# Reading the interface between a nanobody and a HIT family protein

The starting design is a 116-residue nanobody that sits against its target using both CDR loops and framework. The target is a HIT family protein from Candidatus Saccharibacteria bacterium oral taxon 488. The structures and the binding outcomes drawn from them are all computed, not measured.

Target sequence: MAVLDKNQCYLGKSFITLRQHKETLSDLDEVDWAELYQVIRQLEQAVKEAFGADVCNWECLMNNAVKAGQPTHVHWHLYPRYLGGATFAGEEFPDPKWPRHLEDAVHMVGDEIFREIMQALRSRLAGD

Starting nanobody: QVQLVESGGGLVQPRGSLRLSCAASGFDLRDYLVSWYRQAPGKEREMVSTIDYFGNYKNYSDSVKGRFTISRDNAKNTVYLHMNSLKPEDTAVYYCNAIGPDDYPWGQGTQVTVSS

Structure prediction before any mutation:
Amino acid sequence: MAVLDKNQCYLGKSFITLRQHKETLSDLDEVDWAELYQVIRQLEQAVKEAFGADVCNWECLMNNAVKAGQPTHVHWHLYPRYLGGATFAGEEFPDPKWPRHLEDAVHMVGDEIFREIMQALRSRLAGD
Amino acid sequence: QVQLVESGGGLVQPRGSLRLSCAASGFDLRDYLVSWYRQAPGKEREMVSTIDYFGNYKNYSDSVKGRFTISRDNAKNTVYLHMNSLKPEDTAVYYCNAIGPDDYPWGQGTQVTVSS
């Protein structure tokens, strides 16, 4: 399942989570990895087509759940990257530190633009 | 201080109904996608339903489609699972999970038991 991140410091920044709850990557079976493969393939294509992403960075981080005393849950972050930044729905999404990651950056968009980003991605995921 | 608290579980007869609540404290649920999971004895925790930030997109597992309805009330900082036409197979501990930019808080769970 792909989820659009409320923080759009990178246009199309998203997460992926699996249908089954798994606490660590070593707990994933072949069905889980096949689900992940399909979602990654579709979501990478969608951000490239919808927004012109030049590359997609991925990370899988569990440490905040442990810090909070909560069970970990396997998920992946997608960071679409833009060599010259991106523009969407009349709003600019700069990538000014490329190739470095934007530490602590926040870019909240209004609900209308957020829904437009979601729709641009969902229409391409549903079209596959 | 971040907490999710599930409530509304209990013992119910087949074909009965229950409403589960997931109330958030210490954070604003508006910034989170919310899922209900369940775990039956001897099984892995599985997703039941998910609701997006605005309540416009809702997803259901095949086993609950048409019987369960997820909804959110962001003003009350709460998500609901309305469960109708309950079956013995729905017996499980039900957990809510909030999916945010930097964290994935879980509730402690509420038991639902459907007697045969």
């Amino acid at each position: 399942m792909a989820v659009l991140d409320k923080n759009q410091c990178y246009l199309g920044k998203s997460f992926i989570t699996l249908r089954q709850h798994k606490e660590t990557l070593s707990d994933l079976d072949e069905v889980d990895w096949a689900e992940l493969y399909q979602v990654i393939r579709q979501l990478e294509q969608a951000v490239k087509e919808a927004f012109g992403a030049d590359v997609c960075n991925w990370e899988c981080l569990m440490n905040n759940a442990v810090k909070a005393g909560q069970p970990t849950h396997v998920h992946w972050h997608l960071y679409p990257r833009y060599l010259g930044g991106a523009t969407f729905a009349g709003e600019e999404f700069p990538d000014p530190k490329w190739p470095r990651h934007l530490e602590d950056a926040v870019h909240m968009v209004g609900d209308e633009i957020f829904r437009e980003i979601m729709q641009a991605l969902r229409s391409r995921l549903a079209g596959d | 201080q971040v907490q999710l608290v599930e409530s509304g579980g209990g013992l119910v007869q087949p074909r009965g109904s229950l409403r589960l609540s997931c109330a958030a404290s210490g954070f604003d649920l508006r910034d989170y996608l919310v899922s209900w999971y369940r775990q039956a004895p001897g099984k892995e925790r599985e997703m039941v339903s998910t609701i997006d930030y605005f309540g416009n997109y809702k997803n259901y597992s095949d086993s609950v489609k048409g019987r369960f309805t997820i909804s959110r009330d962001n003003a009350k900082n709460t998500v609901y699972l309305h469960m109708n036409s309950l079956k013995p197979e729905d017996t499980a501990v039900y957990y809510c999970n909030a999916i945010g930019p930097d964290d994935y808080p879980w509730g402690q769970g509420t038991q639902v038991t459907v007697s045969s």

Numbering runs sequentially along each chain, with no antibody scheme. The binder's CDR2 lies against a target helix running through Asp111, Phe114, Arg115, Met118 and Arg122, and also reaches the target's N-terminal stretch. CDR3 meets target Phe15, Asn64, His73 and His75, while the framework lines the target loop from Arg19 to Lys22. Each step makes its swaps on the baseline, meaning the best design so far.

## The edges of the CDR loops

Step 1 swaps asparagine 56 to aspartate and proline 101 to alanine on the binder: predicted binding is up against the baseline. In CDR2, Asn56 only grazes target Arg115, whereas the negatively charged Asp56 forms a salt bridge with it. In CDR3, Pro101 brushes target Asp5, Phe15 and His77, while Ala101 settles on Phe15.

Framework Tyr37 also gains a hydrogen bond to the backbone of target Arg19, though Glu44 and Arg45 lose their hold on target Lys22 and His21. Either swap could explain the gain, and both carry forward.

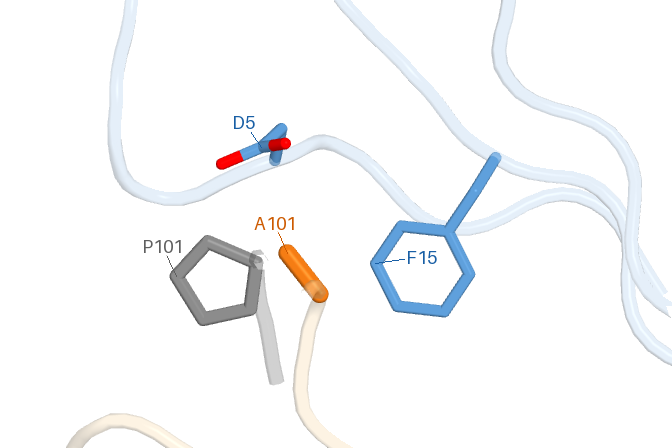
Proline 101 to alanine beside target Asp5 and Phe15, with the old side chain gray, the new one orange and target residues blue. Here and below, any dashes link polar atoms that lie close in one sampled model; the text counts only contacts that most of the models share.

Step 2 swaps leucine 33 to tyrosine and tyrosine 104 to phenylalanine, and the variant's predicted affinity is higher than the baseline's. In CDR1, Tyr33 keeps leucine's contact with target Val3 and extends to Met1. In CDR3, Phe104 retains target His73 and His75 and adds Phe15 and Thr17. Dropping the hydroxyl may let the ring sit more snugly, though the credit is shared. Binder Asp52 also comes to rest on target Met118, and this design becomes the baseline.

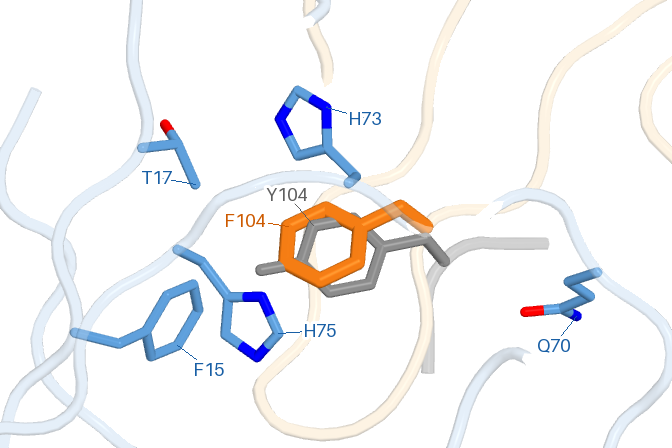
Tyrosine 104 to phenylalanine among target Phe15, Thr17, His73 and His75.

## The CDR3 contact around position 104 and the CDR2 helix contact

In step 3, alanine 101 to leucine and phenylalanine 104 to valine sharply impair predicted binding. Neither new side chain keeps a steady contact, so Ala101's touch on target Phe15 and all of Phe104's packing disappear. Valine is probably too short to replace the ring, and leucine may be too bulky at 101. The baseline stays.

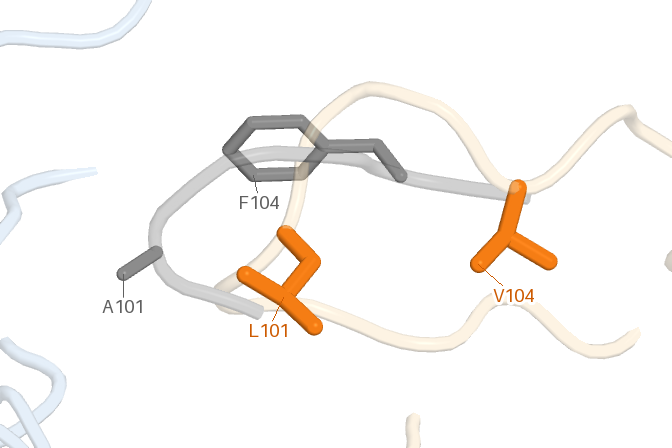
Phenylalanine 104 to valine and alanine 101 to leucine, with the old binder overlaid on the new pose and no target residue near enough to draw.

Step 4 takes phenylalanine 54 to glutamine and phenylalanine 104 to histidine: predicted binding is down. In CDR2, Phe54 lies across target Asp111, Phe114, Arg115 and Met118, and Gln54 trades all that for a hydrogen bond to Arg115. His104, a smaller and more polar ring, holds only target His75. Binder Tyr33 and Asp52 also slip off target Met1 and Met118. Lost nonpolar packing is a likely cause at either site, and neither swap is kept.

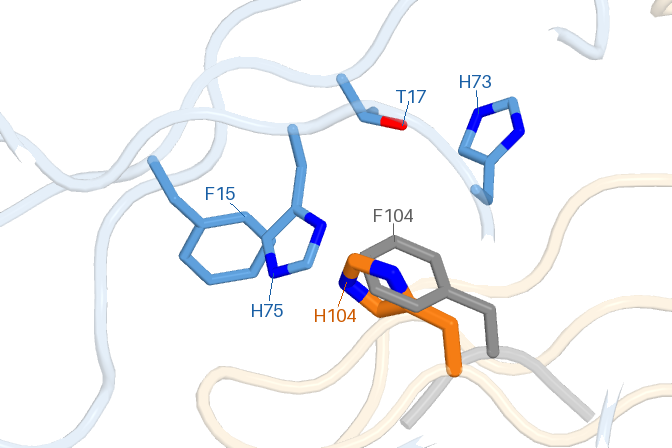
Phenylalanine 104 to histidine, shown with target Phe15, Thr17, His73 and His75.

With aspartate 31 to leucine and phenylalanine 104 to leucine in step 5, modelled affinity comes out lower than the baseline's. CDR1 position 31 skims target Lys6 either way. Leu104 gives up the ring's packing and merely brushes target Gln70.

Binder Asp102 picks up target Ala65, but Tyr33, Ala101 and Trp106 lose target Met1, Phe15 and His21, respectively. Hydrophobicity alone seems insufficient at 104, where a flat ring may matter. The pair is dropped.

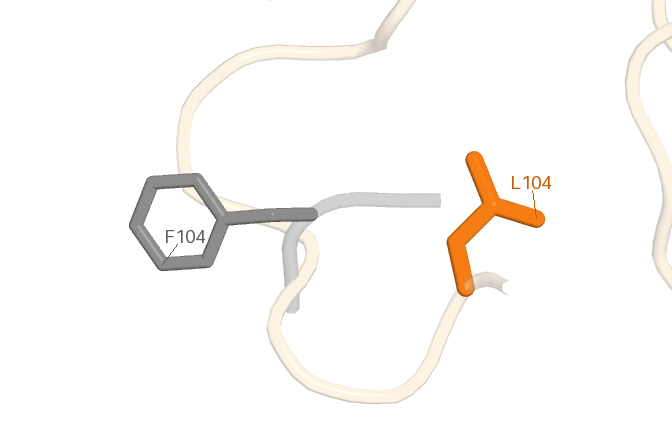
Phenylalanine 104 to leucine, with the old binder superimposed on the new pose and no target residue close enough to show.

Step 6 combines aspartate 102 to leucine with phenylalanine 104 to leucine, which is predicted to weaken binding. Asp102 sits lightly against target Asn64, while Leu102 packs on target His75. Leu104, however, has no steady partner.

Binder Tyr33 shifts from target Met1 to Met118 and Met47 reaches Met1, while Ala101 and Trp106 again lose Phe15 and His21. Two setbacks sharing Leu104 cast suspicion on that swap, and the baseline is unchanged.

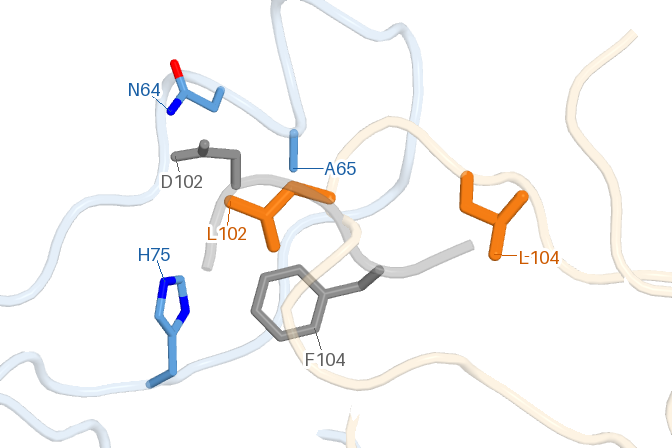
Phenylalanine 104 to leucine and aspartate 102 to leucine near target Asn64, Ala65 and His75, with the old binder laid over the new pose.

Step 7 swaps aspartate 31 to tyrosine and phenylalanine 54 to glutamine: computed binding falls. Tyr31 stays as marginal to target Lys6 as aspartate is. Gln54 only skims target Asp111 and Arg115, and binder Asp52 leaves target Met118. Since Phe104 is intact here, the result suggests that the ring at 54 matters in its own right. Both swaps are set aside.

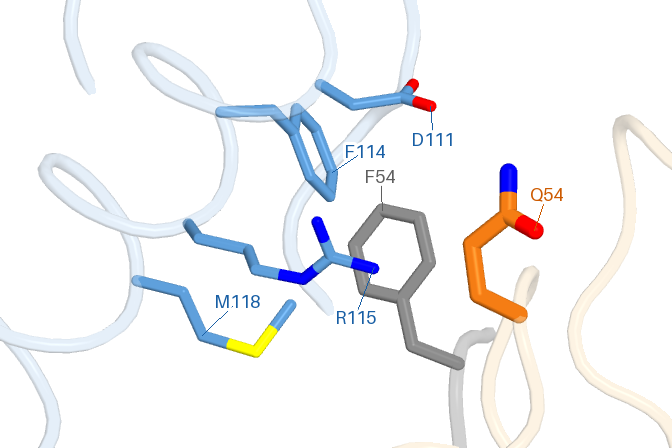
Phenylalanine 54 to glutamine against target Asp111, Phe114, Arg115 and Met118.

## The CDR3 tip and the CDR2 rim

For step 8, aspartate 102 to histidine plus aspartate 103 to tyrosine, predicted affinity is about the same as the baseline's. His102 makes a backbone hydrogen bond with target Asn64, and Tyr103 reaches target Ala68 where aspartate has no steady contact. Binder Ala101 adds a backbone hydrogen bond with target His77. These extra contacts bring no clear benefit, so the baseline stands.

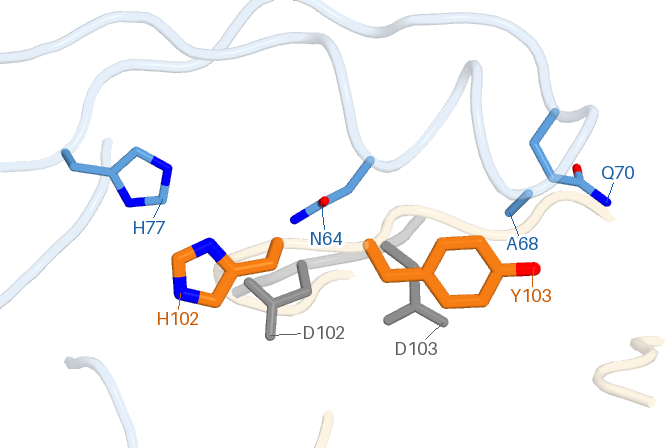
Aspartate 102 to histidine and aspartate 103 to tyrosine, with target Asn64, Ala68, Gln70 and His77.

In step 9, tyrosine 53 to aspartate and phenylalanine 104 to histidine severely reduce predicted binding. In the baseline, Tyr53 of CDR2 hydrogen-bonds to the backbone of target Leu4 and packs against Lys6, Phe114 and Met118, spanning the N-terminal stretch and the helix. Asp53 keeps only Lys6, now with a salt bridge.

His104 holds target Phe15 and His75 but loses Thr17 and His73, and binder Tyr33 and Asp52 come off target Met1 and Met118. One new charge pair apparently cannot repay two weakened aromatic contacts, and the variant is discarded.

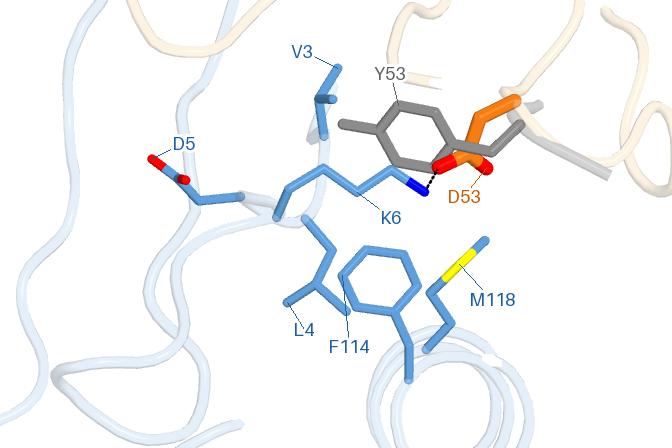
Tyrosine 53 to aspartate beside target Leu4, Lys6, Phe114 and Met118.

Step 10 swaps tyrosine 57 to methionine and aspartate 102 to glutamate: predicted binding is flat. Met57 packs on target Arg122 as the tyrosine does, so this CDR2 position seems not to need a ring. Glu102 forms a backbone hydrogen bond with target Asn64, while binder Asp52 loses target Met118. The baseline remains.

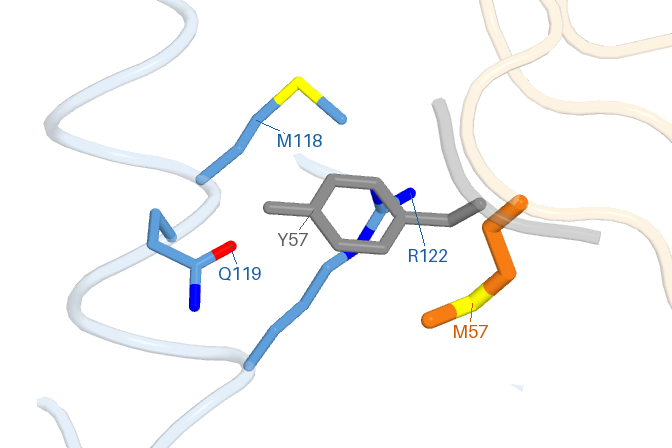
Tyrosine 57 to methionine near target Met118, Gln119 and Arg122.

After tyrosine 57 to serine and glycine 100 to leucine in step 11, expected affinity is lower than the baseline's. The short Ser57 scarcely reaches target Arg122. In CDR3, Leu100 grazes target Phe15 just as glycine does, but Ala101 and Phe104 both lose Phe15, and Phe104 also loses target Thr17. Binder Asp102 does gain packing on target Asn64. Leucine may distort the loop, or serine may be too short, and neither is kept.

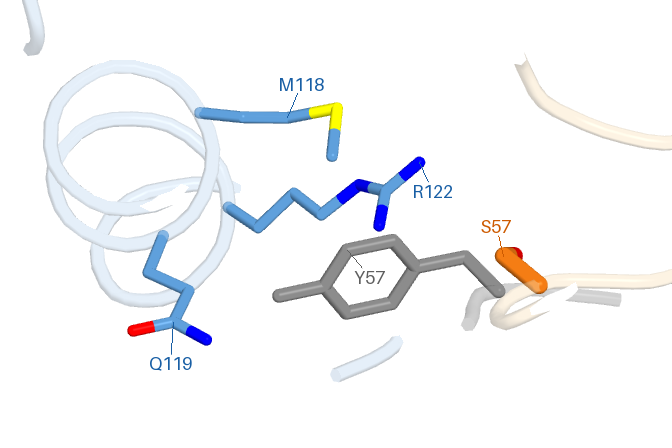
Tyrosine 57 to serine near target Met118, Gln119 and Arg122.

Step 12, tyrosine 57 to arginine with glycine 100 to asparagine, leaves predicted binding essentially unaltered. Arg57 still packs on target Arg122, and also packs on target Asp128 and hydrogen-bonds to its backbone. The two nearby positive charges may offset that gain. Asn100 remains at the fringe of target Phe15, while binder Ala101 gains target Asp5 and Asp52 loses Met118. The baseline does not change.

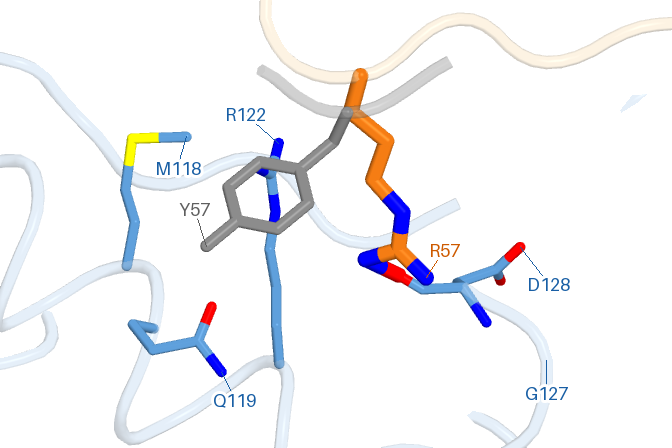
Tyrosine 57 to arginine with target Met118, Arg122 and Asp128.

## CDR2 against the N-terminal stretch and helix

Step 13 swaps arginine 30 to leucine and aspartate 52 to proline: modelled binding is down. CDR1 position 30 hardly meets target Lys6 in either form. Pro52 gives up aspartate's packing on target Met118 and just brushes Arg122. That contact also vanishes in variants with flat outcomes, so it explains little by itself. Proline's rigid backbone may instead strain CDR2. The pair is dropped.

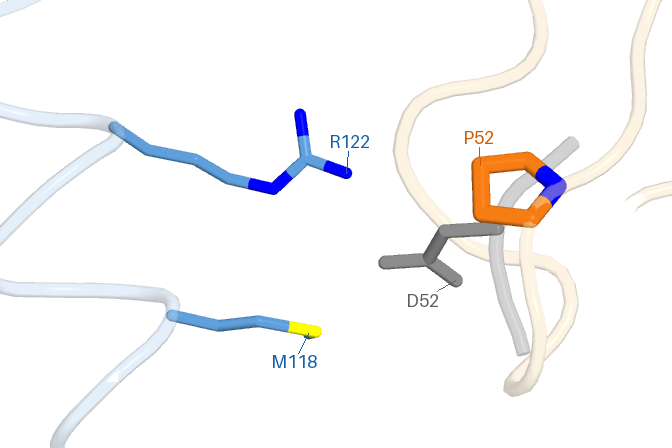
Aspartate 52 to proline beside target Met118 and Arg122.

With threonine 50 to aspartate and tyrosine 53 to histidine in step 14, computed affinity is below the baseline's. Thr50 packs on target Met1, but the charged Asp50 barely reaches that nonpolar side chain. His53 keeps only target Phe114, without the Leu4 hydrogen bond, probably because it lacks tyrosine's length.

Binder Asp31 gains target Lys6, while Asp52, Ala101 and Phe104 lose target Met118, Phe15 and Thr17, respectively. Neither swap carries forward.

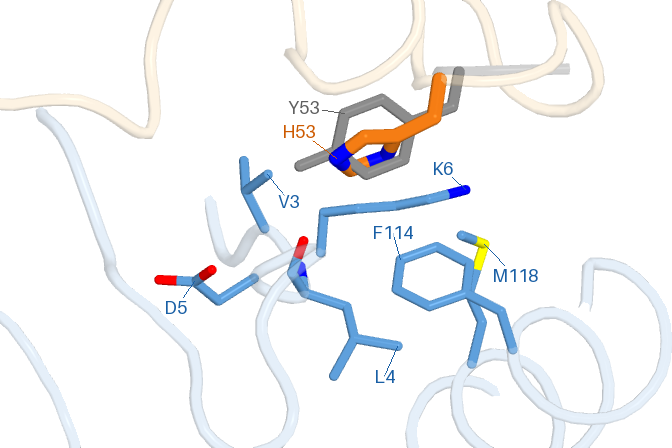
Tyrosine 53 to histidine among target Leu4, Lys6, Phe114 and Met118.

In step 15, tyrosine 53 to valine and aspartate 102 to glutamate impair predicted binding. Val53 likewise keeps only target Phe114. Glu102 now packs on target Asn64 and hydrogen-bonds to it. Binder Tyr32 takes up target Lys6 and Met47 reaches Met1, but Tyr33 and Ala101 lose Met1 and Phe15. Glu102 is part of the flat result in step 10, so losing Tyr53 is the likelier cause. The baseline holds.

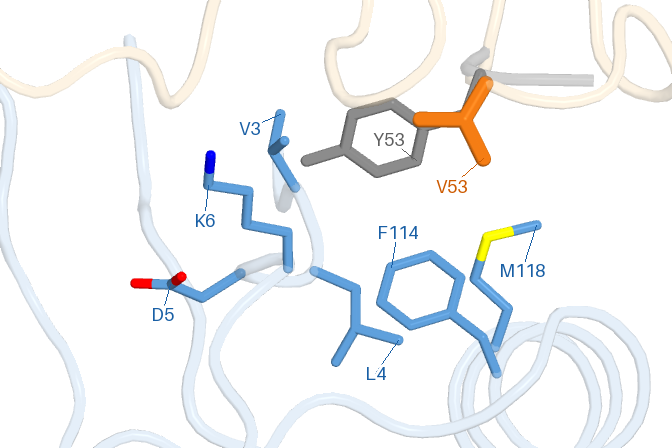
Tyrosine 53 to valine among target Leu4, Lys6, Phe114 and Met118.

## CDR3 beside target Phe15, and neighbouring loop positions

Step 16 swaps isoleucine 99 to alanine and glycine 100 to serine: predicted binding is up. Ala99 still packs on target Phe15, and Ser100 only grazes it, as glycine does. The new packing is in the framework, with Glu44 on target Lys22 and Trp106 on target His73. Less bulk at 99 or a less flexible backbone at 100 might seat the binder better, but the local contacts don't settle it. This becomes the baseline.

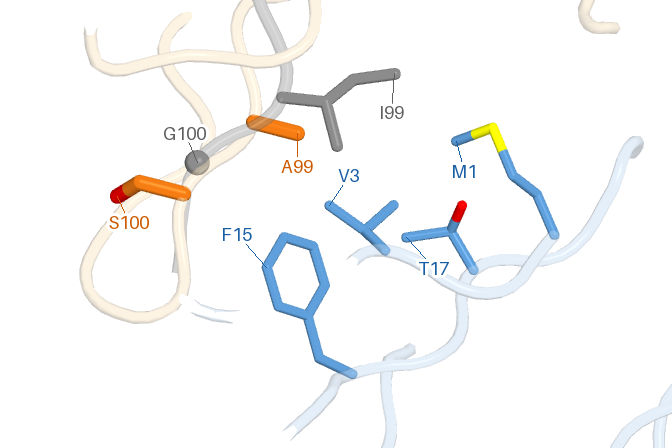
Isoleucine 99 to alanine and glycine 100 to serine near target Met1, Val3, Phe15 and Thr17.

For step 17, valine 34 to alanine and aspartate 103 to serine, expected affinity matches the baseline's fairly closely. Neither position, in CDR1 or CDR3, has a steady target contact before or after. Binder Asp102 loses a backbone hydrogen bond with target Asn64 at no evident cost. The swaps are not adopted.

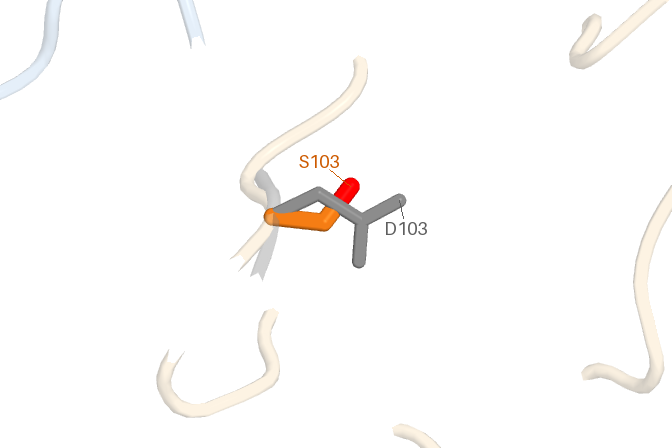
Aspartate 103 to serine, with no target residue near enough to draw.

In step 18, phenylalanine 54 to tyrosine and serine 100 to threonine make little difference to predicted binding. Tyr54 preserves the ring's packing on the target helix and adds hydrogen bonds to target Lys6 and Asp111. Such bonds may do little more than replace those made with water. Thr100 skims target Phe15 as serine does, and the baseline stays.

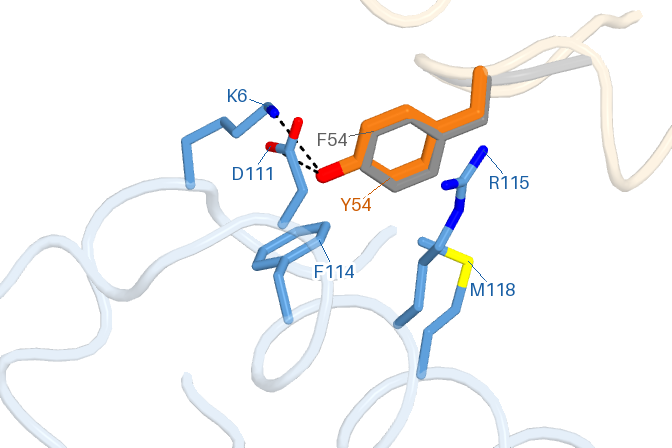
Phenylalanine 54 to tyrosine with target Lys6, Asp111, Phe114, Arg115 and Met118.

## What this target wants

The best design overall comes from step 16 and carries Tyr33, Asp56, Ala99, Ser100, Ala101 and Phe104. It is predicted to bind far better than the start, although its modelled interface is only moderately confident.

Final nanobody: QVQLVESGGGLVQPRGSLRLSCAASGFDLRDYYVSWYRQAPGKEREMVSTIDYFGDYKNYSDSVKGRFTISRDNAKNTVYLHMNSLKPEDTAVYYCNAASADDFPWGQGTQVTVSS

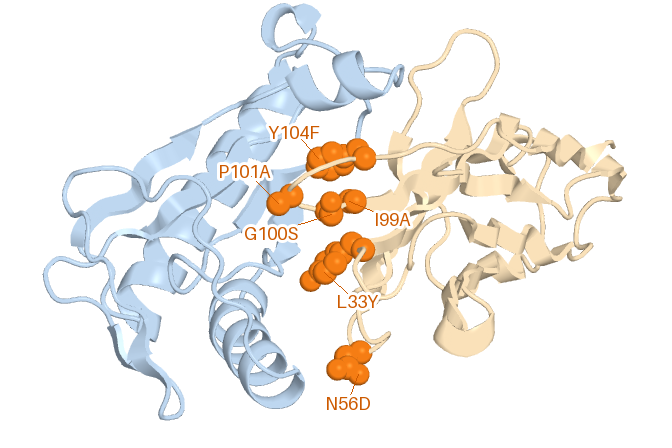
The whole final complex, with the target pale blue, the binder pale orange and side chains that differ from the start as orange spheres.

Because the swaps come in pairs, single-position lessons are inferences. The predictions favor three aromatic anchors on the binder. Tyr53 links the backbone of target Leu4 to Lys6 and Phe114. Phenylalanine or tyrosine at 54 covers the target helix, and Phe104 sits among target Phe15, Thr17, His73 and His75.

Around these, they favor Tyr33 over target Met1 and Val3, an acid at 56 facing target Arg115, and small residues at 99 to 101 beside target Phe15. Position 57 appears to need enough length to lie along target Arg122, while 102 and 103 accept several side chains. Binder framework residues Tyr37, Arg45, Met47 and Trp106 complete the modelled interface around target Arg19, His21 and His73.

The predictions argue most consistently against putting smaller or non-aromatic side chains at the three anchors, even in exchange for a hydrogen bond or salt bridge. With less certainty, they also suggest avoiding leucine at 100 or 101, proline at 52 and aspartate at 50.